Nanobody variants against Peptidase E

A loop phenylalanine stands out at this site on Flavobacterium Peptidase E, alongside hydrophobic strand residues, an arginine and an acidic loop.

Target sequence, possibly one domain of the protein: MKNKRLLLFLMVFSLAVSAFEMHKFYVSVTQINFAQDKKTIQITSRIFIDDLNNTLEKKHKKKFYIGSTKESDEELHLLKNYINENFSVKVNNKPKQVVYLDKEIEDDVIILYQVIRDIPKINSLEIKNTLLFDFLPEQQHIIHTQVLDKKQSALLTLENPAELLKY

Starting nanobody: QVQLQESGGGLVQPGGSLRLSCAASGRTSGIKGMSWFRQAPGKEREFVAVAFLLLRATFYADSVQGRFTVSRDDAKNTVYLQMNSLKPEDTAVYYCAISYNSRDYTAIDYWGQGTQVTVSA

Structure prediction before any mutation:
């Protein structure tokens, strides 16, 4: 009797905690590498796929299935537009076109591959990332850069959505 | 079933450093987060740090930010906690934990047995 009451209490307490204290990490990670020999900036972003689909759903008021067999060409077009509107880079104080290459799904994470072409040298990068802020105001974007031997990092938030890094 | 084995605890002077290790064995497929918690005497177990495997991100409690670094070796299913600038307040049993949920650091599926860290003059 006593052991059954304790086990039931612990089980009920655990379920209640899980139901009311579901703490989610709202974070993405973007790696920015300068390939000097190719004169390109290579950008890889890792984002939770359900956060992305939910954000697009709220923005367009319809279900999105990015990363599944139900993904449509319209959804992919809207994704690319969303990325273009909410992720930008200035190289040496000049806005540069960030080109979408591809995406990859790894379990619950989407990996976005992008490049900036025709960059012979980097003195500074200004990275702005407002992805997901429309739906997730507590979202954080961790940015890691490598330009030759110099590695720098930044944390972008709703309050500070852009960072200037000098090399 | 997953087994977690912590190591690297011990006695250290204030300002010193320790490196904890946690090796996961058994059914390690699908692990999405490997984390560290700690429990000081008379206190509740508290979050310290997490490494999200697929996202490749780390997150820290405010009390250890800048002093502790979590890292991992995917080939060994091992997570590490480098603890620098240790303070008496860091004295605790440190627990490794894993989650199959990459979103909620309180949704722990398995706990290690713990390793004692003592910081005293």
């Amino acid at each position: 009797m006593k052991n059954k009451r304790l086990l039931l209490f612990l089980m009920v307490f655990s379920l209640a905690v899980s139901a009311f204290e579901m703490h989610k990490f709202y974070v993405s990670v973007t790696q920015i590498n300068f390939a000097q020999d190719k004169k390109t900036i290579q950008i890889t972003s890792r984002i939770f796929i359900d956060d992305l689909n939910n954000t697009l759903e709220k923005k367009h008021k319809k279900k999105f299935y990015i990363g599944s067999t139900k993904e449509s060409d319209e959804e992919l077009h809207l994704l690319k537009n969303y990325i273009n509107e909410n992720f930008s880079v200035k190289v040496n104080n000049k806005p540069k076109q960030v080109v979408y290459l591809d995406k990859e799904i790894e379990d619950d994470v989407i990996i976005l591959y992008q490049v900036i072409r025709d960059i012979p040298k980097i003195n500074s990068l200004e990275i702005k990332n407002t992805l997901l802020f429309d739906f997730l105001p507590e979202q954080q974007h961790i940015i890691h850069t490598q330009v030759l031997d110099k590695k720098q990092s930044a944390l972008l938030t709703l309050e500070n959505p852009a960072e200037l890094l000098k090399y | 079933q997953v087994q977690l084995q912590e190591s690297g605890g011990g006695l250290v002077q204030p300002g010193g450093s320790l490196r904890l290790s946690c090796a996961a064995s058994g059914r390690t497929s699908g692990i999405k987060g490997m984390s560290w918690f700690r429990q000081a005497p008379g206190k509740e177990r508290e979050f310290v740090a997490v490494a999200f495997l697929l996202l490749r991100a780390t997150f820290y409690a405010d009390s250890v930010q800048g002093r502790f670094t979590v890292s991992r070796d995917d080939a060994k299913n091992t997570v590490y906690l480098q603890m620098n600038s240790l303070k008496p307040e860091d004295t605790a049993v440190y627990y490794c934990a894993i989650s199959y949920n990459s979103r909620d650091y309180t949704a722990i599926d398995y706990w290690g047995q713990g390793t004692q860290v003592t910081v005293s003059a």

All structures and binding effects here are computed, and none is measured. Each variant is built on the current lead, initially the starting nanobody, and every swap is in the binder. Residues are numbered sequentially along each chain.

The first variant is L55F/S102D. In CDR2, L55 rests against target V27, R46 and F48, while S102 in CDR3 touches target F48 and hydrogen-bonds to D108. The predicted effect on binding is unfavorable, and the pair is dropped. No reliable pose emerges. An aspartate beside target D108 could be repelled, but the swaps cannot be judged separately.

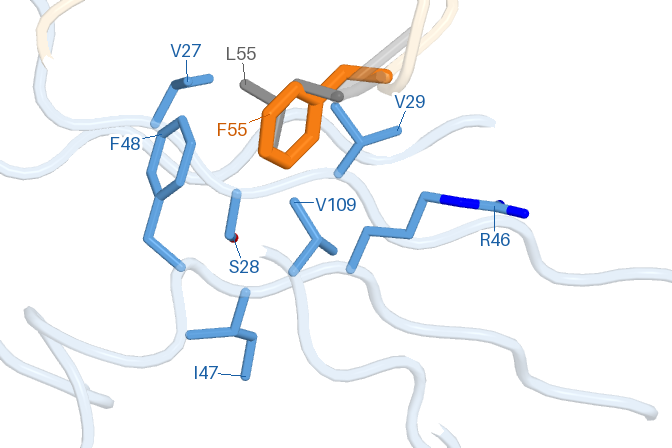
L55F near target V27, R46 and F48, with the old side chain gray, the new one orange and target residues blue. Only one of the repeated predictions is pictured each time, with dashes for its possible hydrogen bonds; some don't hold up in repeat predictions, and the text doesn't count them.

K32T/Y105F changes a CDR1 lysine that forms salt bridges with target D107 and D108, and a CDR3 tyrosine lying against target F25. Set against the current lead, its modelled binding is inferior. The placement is uncertain, and losing either the charge or the hydroxyl could be responsible.

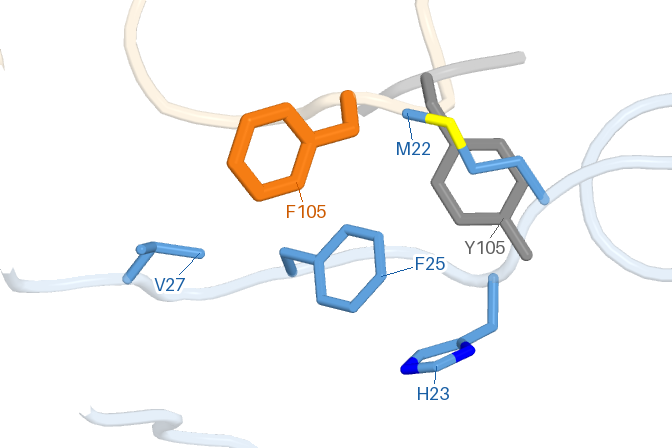
Y105F beside target M22, H23, F25 and V27.

In G30S/R56L, G30 of CDR1 has no lasting target contact, while R56 of CDR2 presses against the similarly charged target R46. Per the model, the pair probably enhances recognition, and it becomes the current lead. S30 stays uninvolved, L56 keeps the packing on R46, and binder L55 gains target V29. Relief of charge repulsion is the likely reason, though neither swap is tested alone.

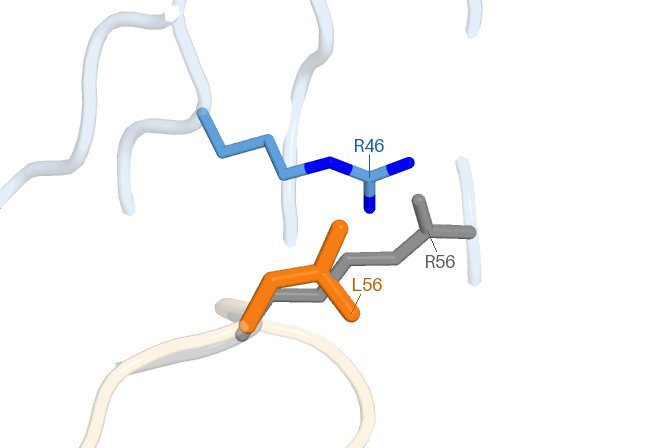
R56L beside target R46.

S102Y replaces the serine that hydrogen-bonds to target D108. Under this swap, the interface is expected to become much weaker, so serine stays. The complex cannot be placed with confidence, perhaps because the ring is too large for the space near target F48 and D108.

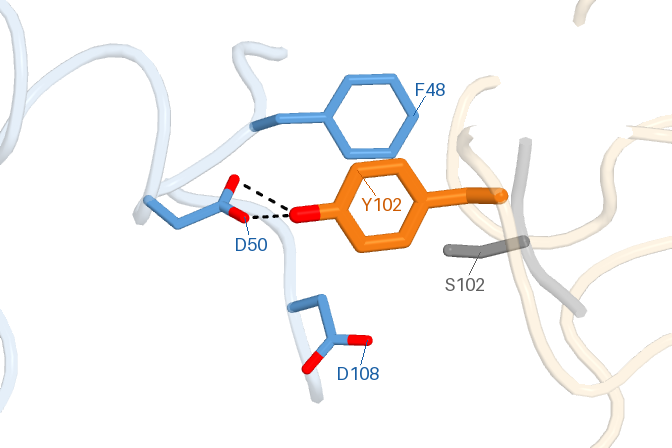
S102Y with target F48, D50 and D108.

N101S alters a CDR3 residue with no persistent target contact. Its computed effect on binding is about nil, and it is not kept. S101 also stays off the target, which may explain the tolerance. Binder R103 gains packing and a hydrogen bond with target F25, to no evident benefit.

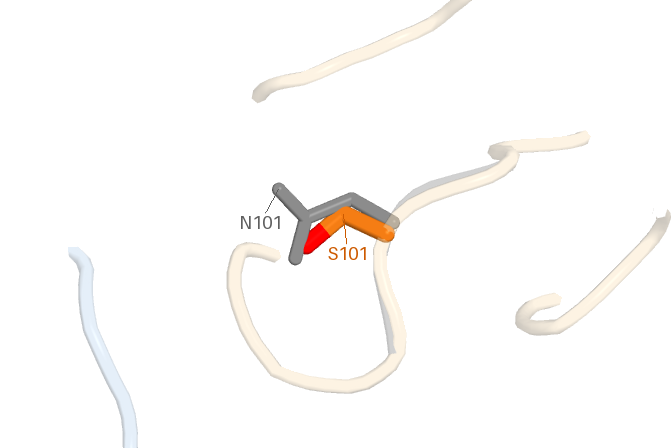
N101S, with no target residue near enough to draw.

K32A/Y105R replaces the lysine paired with target D107 and the tyrosine resting on target F25. Compared with the current lead, predicted binding is far inferior. There is no dependable pose to inspect, but giving up both a salt bridge and aromatic packing is a plausible cause.

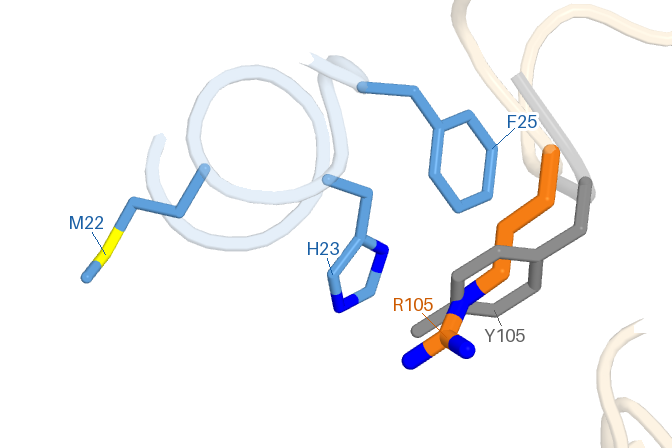
Y105R near target M22, H23 and F25.

S102V/T106L changes the serine bonded to target D108 and a CDR3 threonine that grazes target M22 and H23. The model suggests that recognition is severely impaired, and the lead is unchanged. No convincing arrangement is found. Valine cannot make serine's side-chain hydrogen bond, although the bulkier leucine may also contribute.

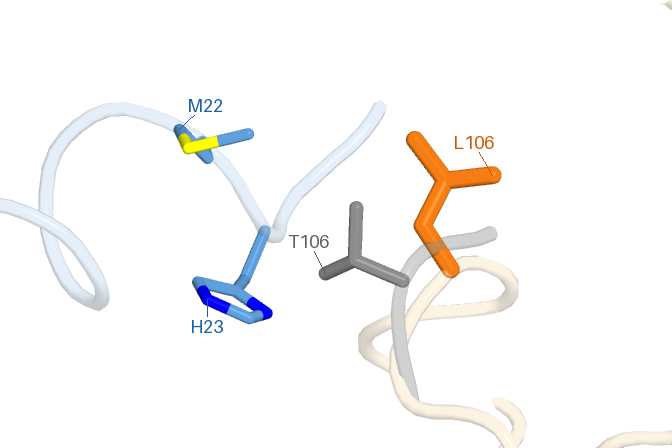
T106L near target M22 and H23, with the variant laid onto the earlier design's pose.

In A57G/D104T, A57 of CDR2 brushes target V29, and D104 of CDR3 leans on target H23. The interface is predicted to become much weaker, so both swaps are discarded. The geometry is unresolved. Glycine might loosen CDR2, or threonine might disturb the shape of CDR3.

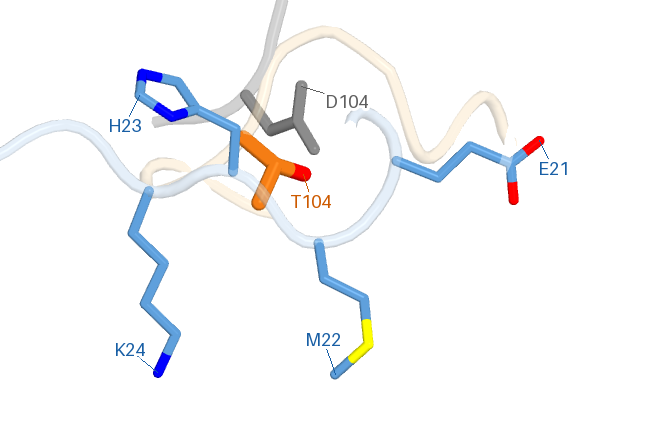
D104T beside target E21, M22, H23 and K24.

F52N exchanges a CDR2 ring that lies against target F25 for a small amide. The computed effect on binding is favorable, making this the current lead. N52 only skims F25, but binder V50 now meets that ring, and binder Y105 gains a backbone-to-backbone hydrogen bond with target H23. Binder L55 loses target V27 and V29, and binder R103 loses target K24. Removing bulk may let the nanobody settle more closely around the F25 loop.

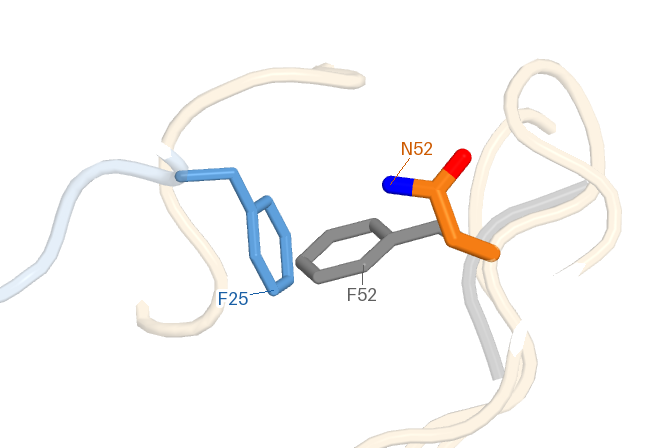
F52N beside target F25.

R103T replaces a CDR3 arginine that forms a salt bridge with target D51, lies against F48, and hydrogen-bonds to the F25 backbone through both its own backbone and its side chain. Set against the current lead, its predicted binding is far inferior. No trustworthy pose results. Threonine is neutral and probably too short to reach arginine's partners.

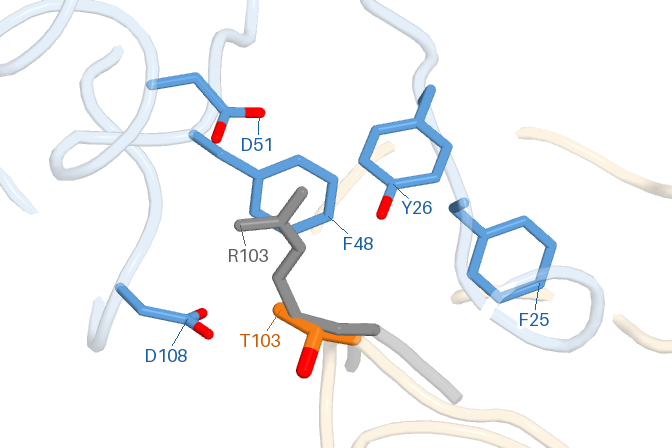
R103T near target F25, F48 and D51, with the variant laid onto the earlier design's pose.

S102N puts an amide in place of the hydroxyl bonded to target D108. Per the model, it probably impairs recognition, and serine stays. N102 retains the hydrogen bond and adds contact with target F48, so the contacts alone do not explain the loss. The position may simply suit a smaller residue.

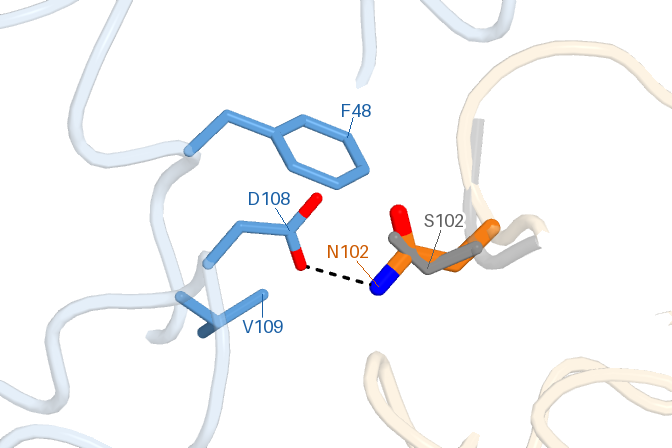
S102N with target F48, D108 and V109.

V50F/L54D changes two CDR2 residues. V50 touches target F25, while L54 lies across target E106, D107 and V109 and hydrogen-bonds through its backbone to R46. The modelled interface becomes much weaker, and the pair is dropped. F50 still touches F25. D54 keeps the R46 bond and V109 contact but brings negative charge close to D107 and D108. Binder L55 regains target V27, while the hydrogen bonds from binder S102 to target D108 and binder Y105 to target H23 disappear. Repulsion is a likely factor, though crowding by F50 is also possible.

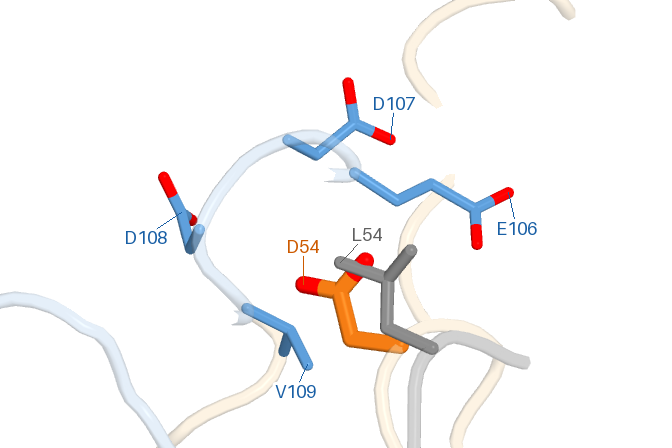
L54D with target E106, D107, D108 and V109.

L56N/S102T replaces the leucine against target R46 and the serine bonded to target D108. The expected effect on binding is strongly unfavorable. N56 makes only glancing contact with target V29 and R46, and T102 loses the hydrogen bond, merely brushing target F25. Either loss could matter.

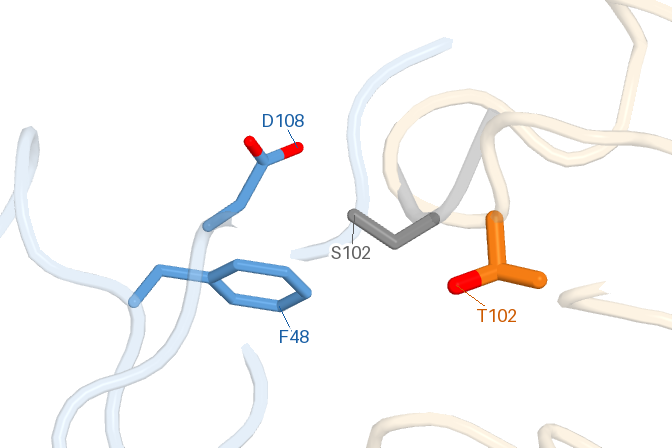
S102T beside target F48 and D108.

L56M exchanges that same leucine on target R46 for methionine. Computed binding is about indistinguishable from that of the current lead, so leucine remains. M56 rests on R46 too, suggesting that either neutral, hydrophobic side chain can do this job.

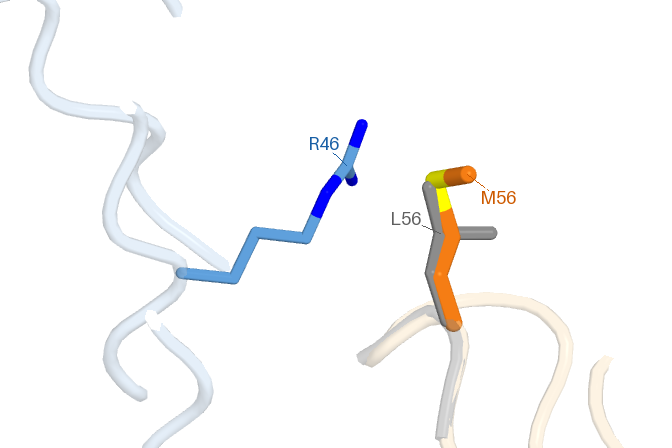
L56M beside target R46.

R103Q puts glutamine in place of the arginine that engages target F25, F48 and D51. According to the model, recognition probably suffers, and the swap is not kept. Q103 preserves the backbone pairing with F25 and the packing on F48, but loses the D51 salt bridge and the side-chain bond to F25. The contacts it retains may explain why it costs less than threonine.

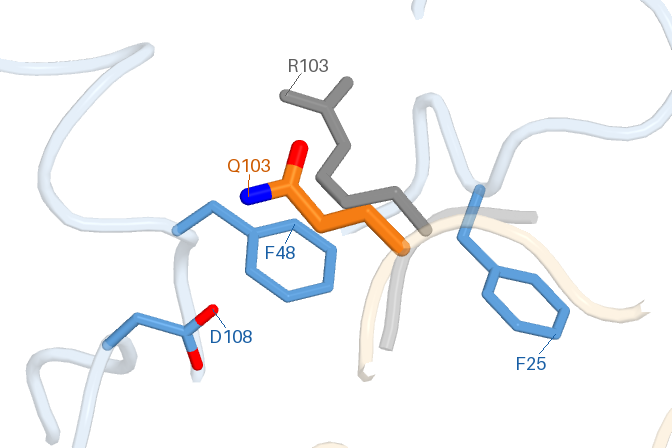
R103Q near target F25, F48 and D108, with the old binder laid onto the new pose.

G33L adds a side chain at a CDR1 position with no consistent target contact. Under this swap, the interface is predicted to become stronger, and the variant becomes the current lead. L33 reaches target F25, probably adding hydrophobic cover around its ring.

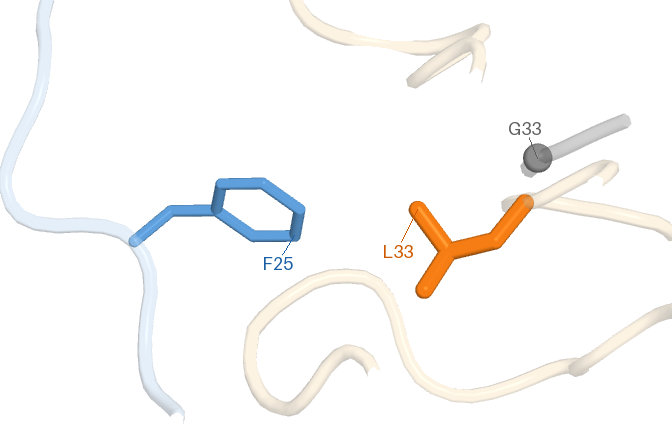
G33L beside target F25.

L54Y replaces the leucine that spans target E106, D107 and V109 and bonds through its backbone to R46. The computed effect on binding is very unfavorable, so leucine stays. Y54 touches E106 and V109 and hydrogen-bonds to the E106 backbone, but loses D107 and the R46 bond. Binder R103 gains a salt bridge with target D50, while binder K32, L56 and F59 lose their packing on target D107, R46 and I142, respectively. The larger ring may push the neighboring contacts out of place.

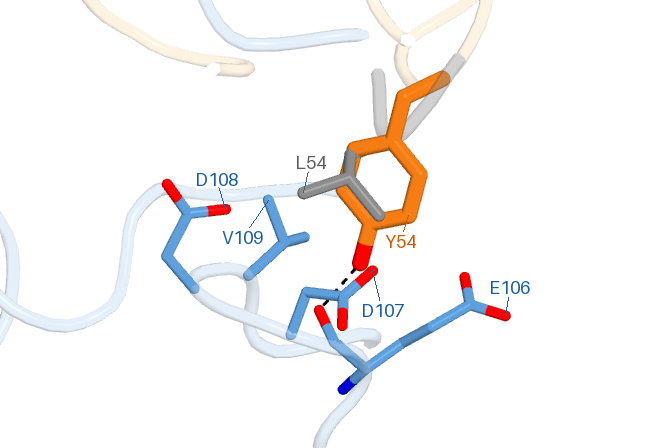
L54Y with target E106, D107, D108 and V109.

The best design overall carries G30S/G33L/F52N/R56L. Its interface is modelled with confidence, and it is predicted to bind far better than the starting nanobody.

Final nanobody: QVQLQESGGGLVQPGGSLRLSCAASGRTSSIKLMSWFRQAPGKEREFVAVANLLLLATFYADSVQGRFTVSRDDAKNTVYLQMNSLKPEDTAVYYCAISYNSRDYTAIDYWGQGTQVTVSA

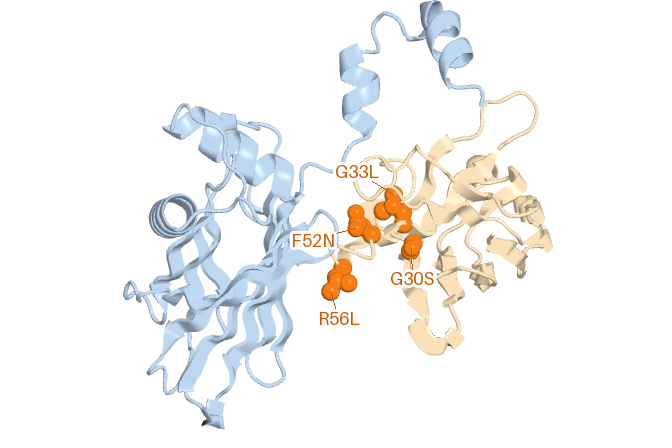
The whole final complex, with the target pale blue, the binder pale orange and side chains that differ from the start as orange spheres.

The predictions favor a binder that surrounds target F25 with hydrophobic side chains, here L33, V50, F59 and Y105, with asparagine preferred to phenylalanine at binder position 52. Around target R46, F48 and V109, they favor the neutral aliphatic patch of binder L54, L55 and L56, with methionine about as good at 56. The target's acids are best met by binder K32 at D107, the small hydroxyl of S102 at D108, and R103 at D51. Backbone hydrogen bonds from binder R103 and Y105 to target F25 and H23 complete the modelled interface.

The predictions argue against enlarging binder S102, replacing R103 with a shorter neutral residue, or placing tyrosine at 54. Positive charge facing target R46, negative charge facing the acidic loop, and changes to binder K32 or Y105 also look best avoided, though that evidence comes only from paired swaps.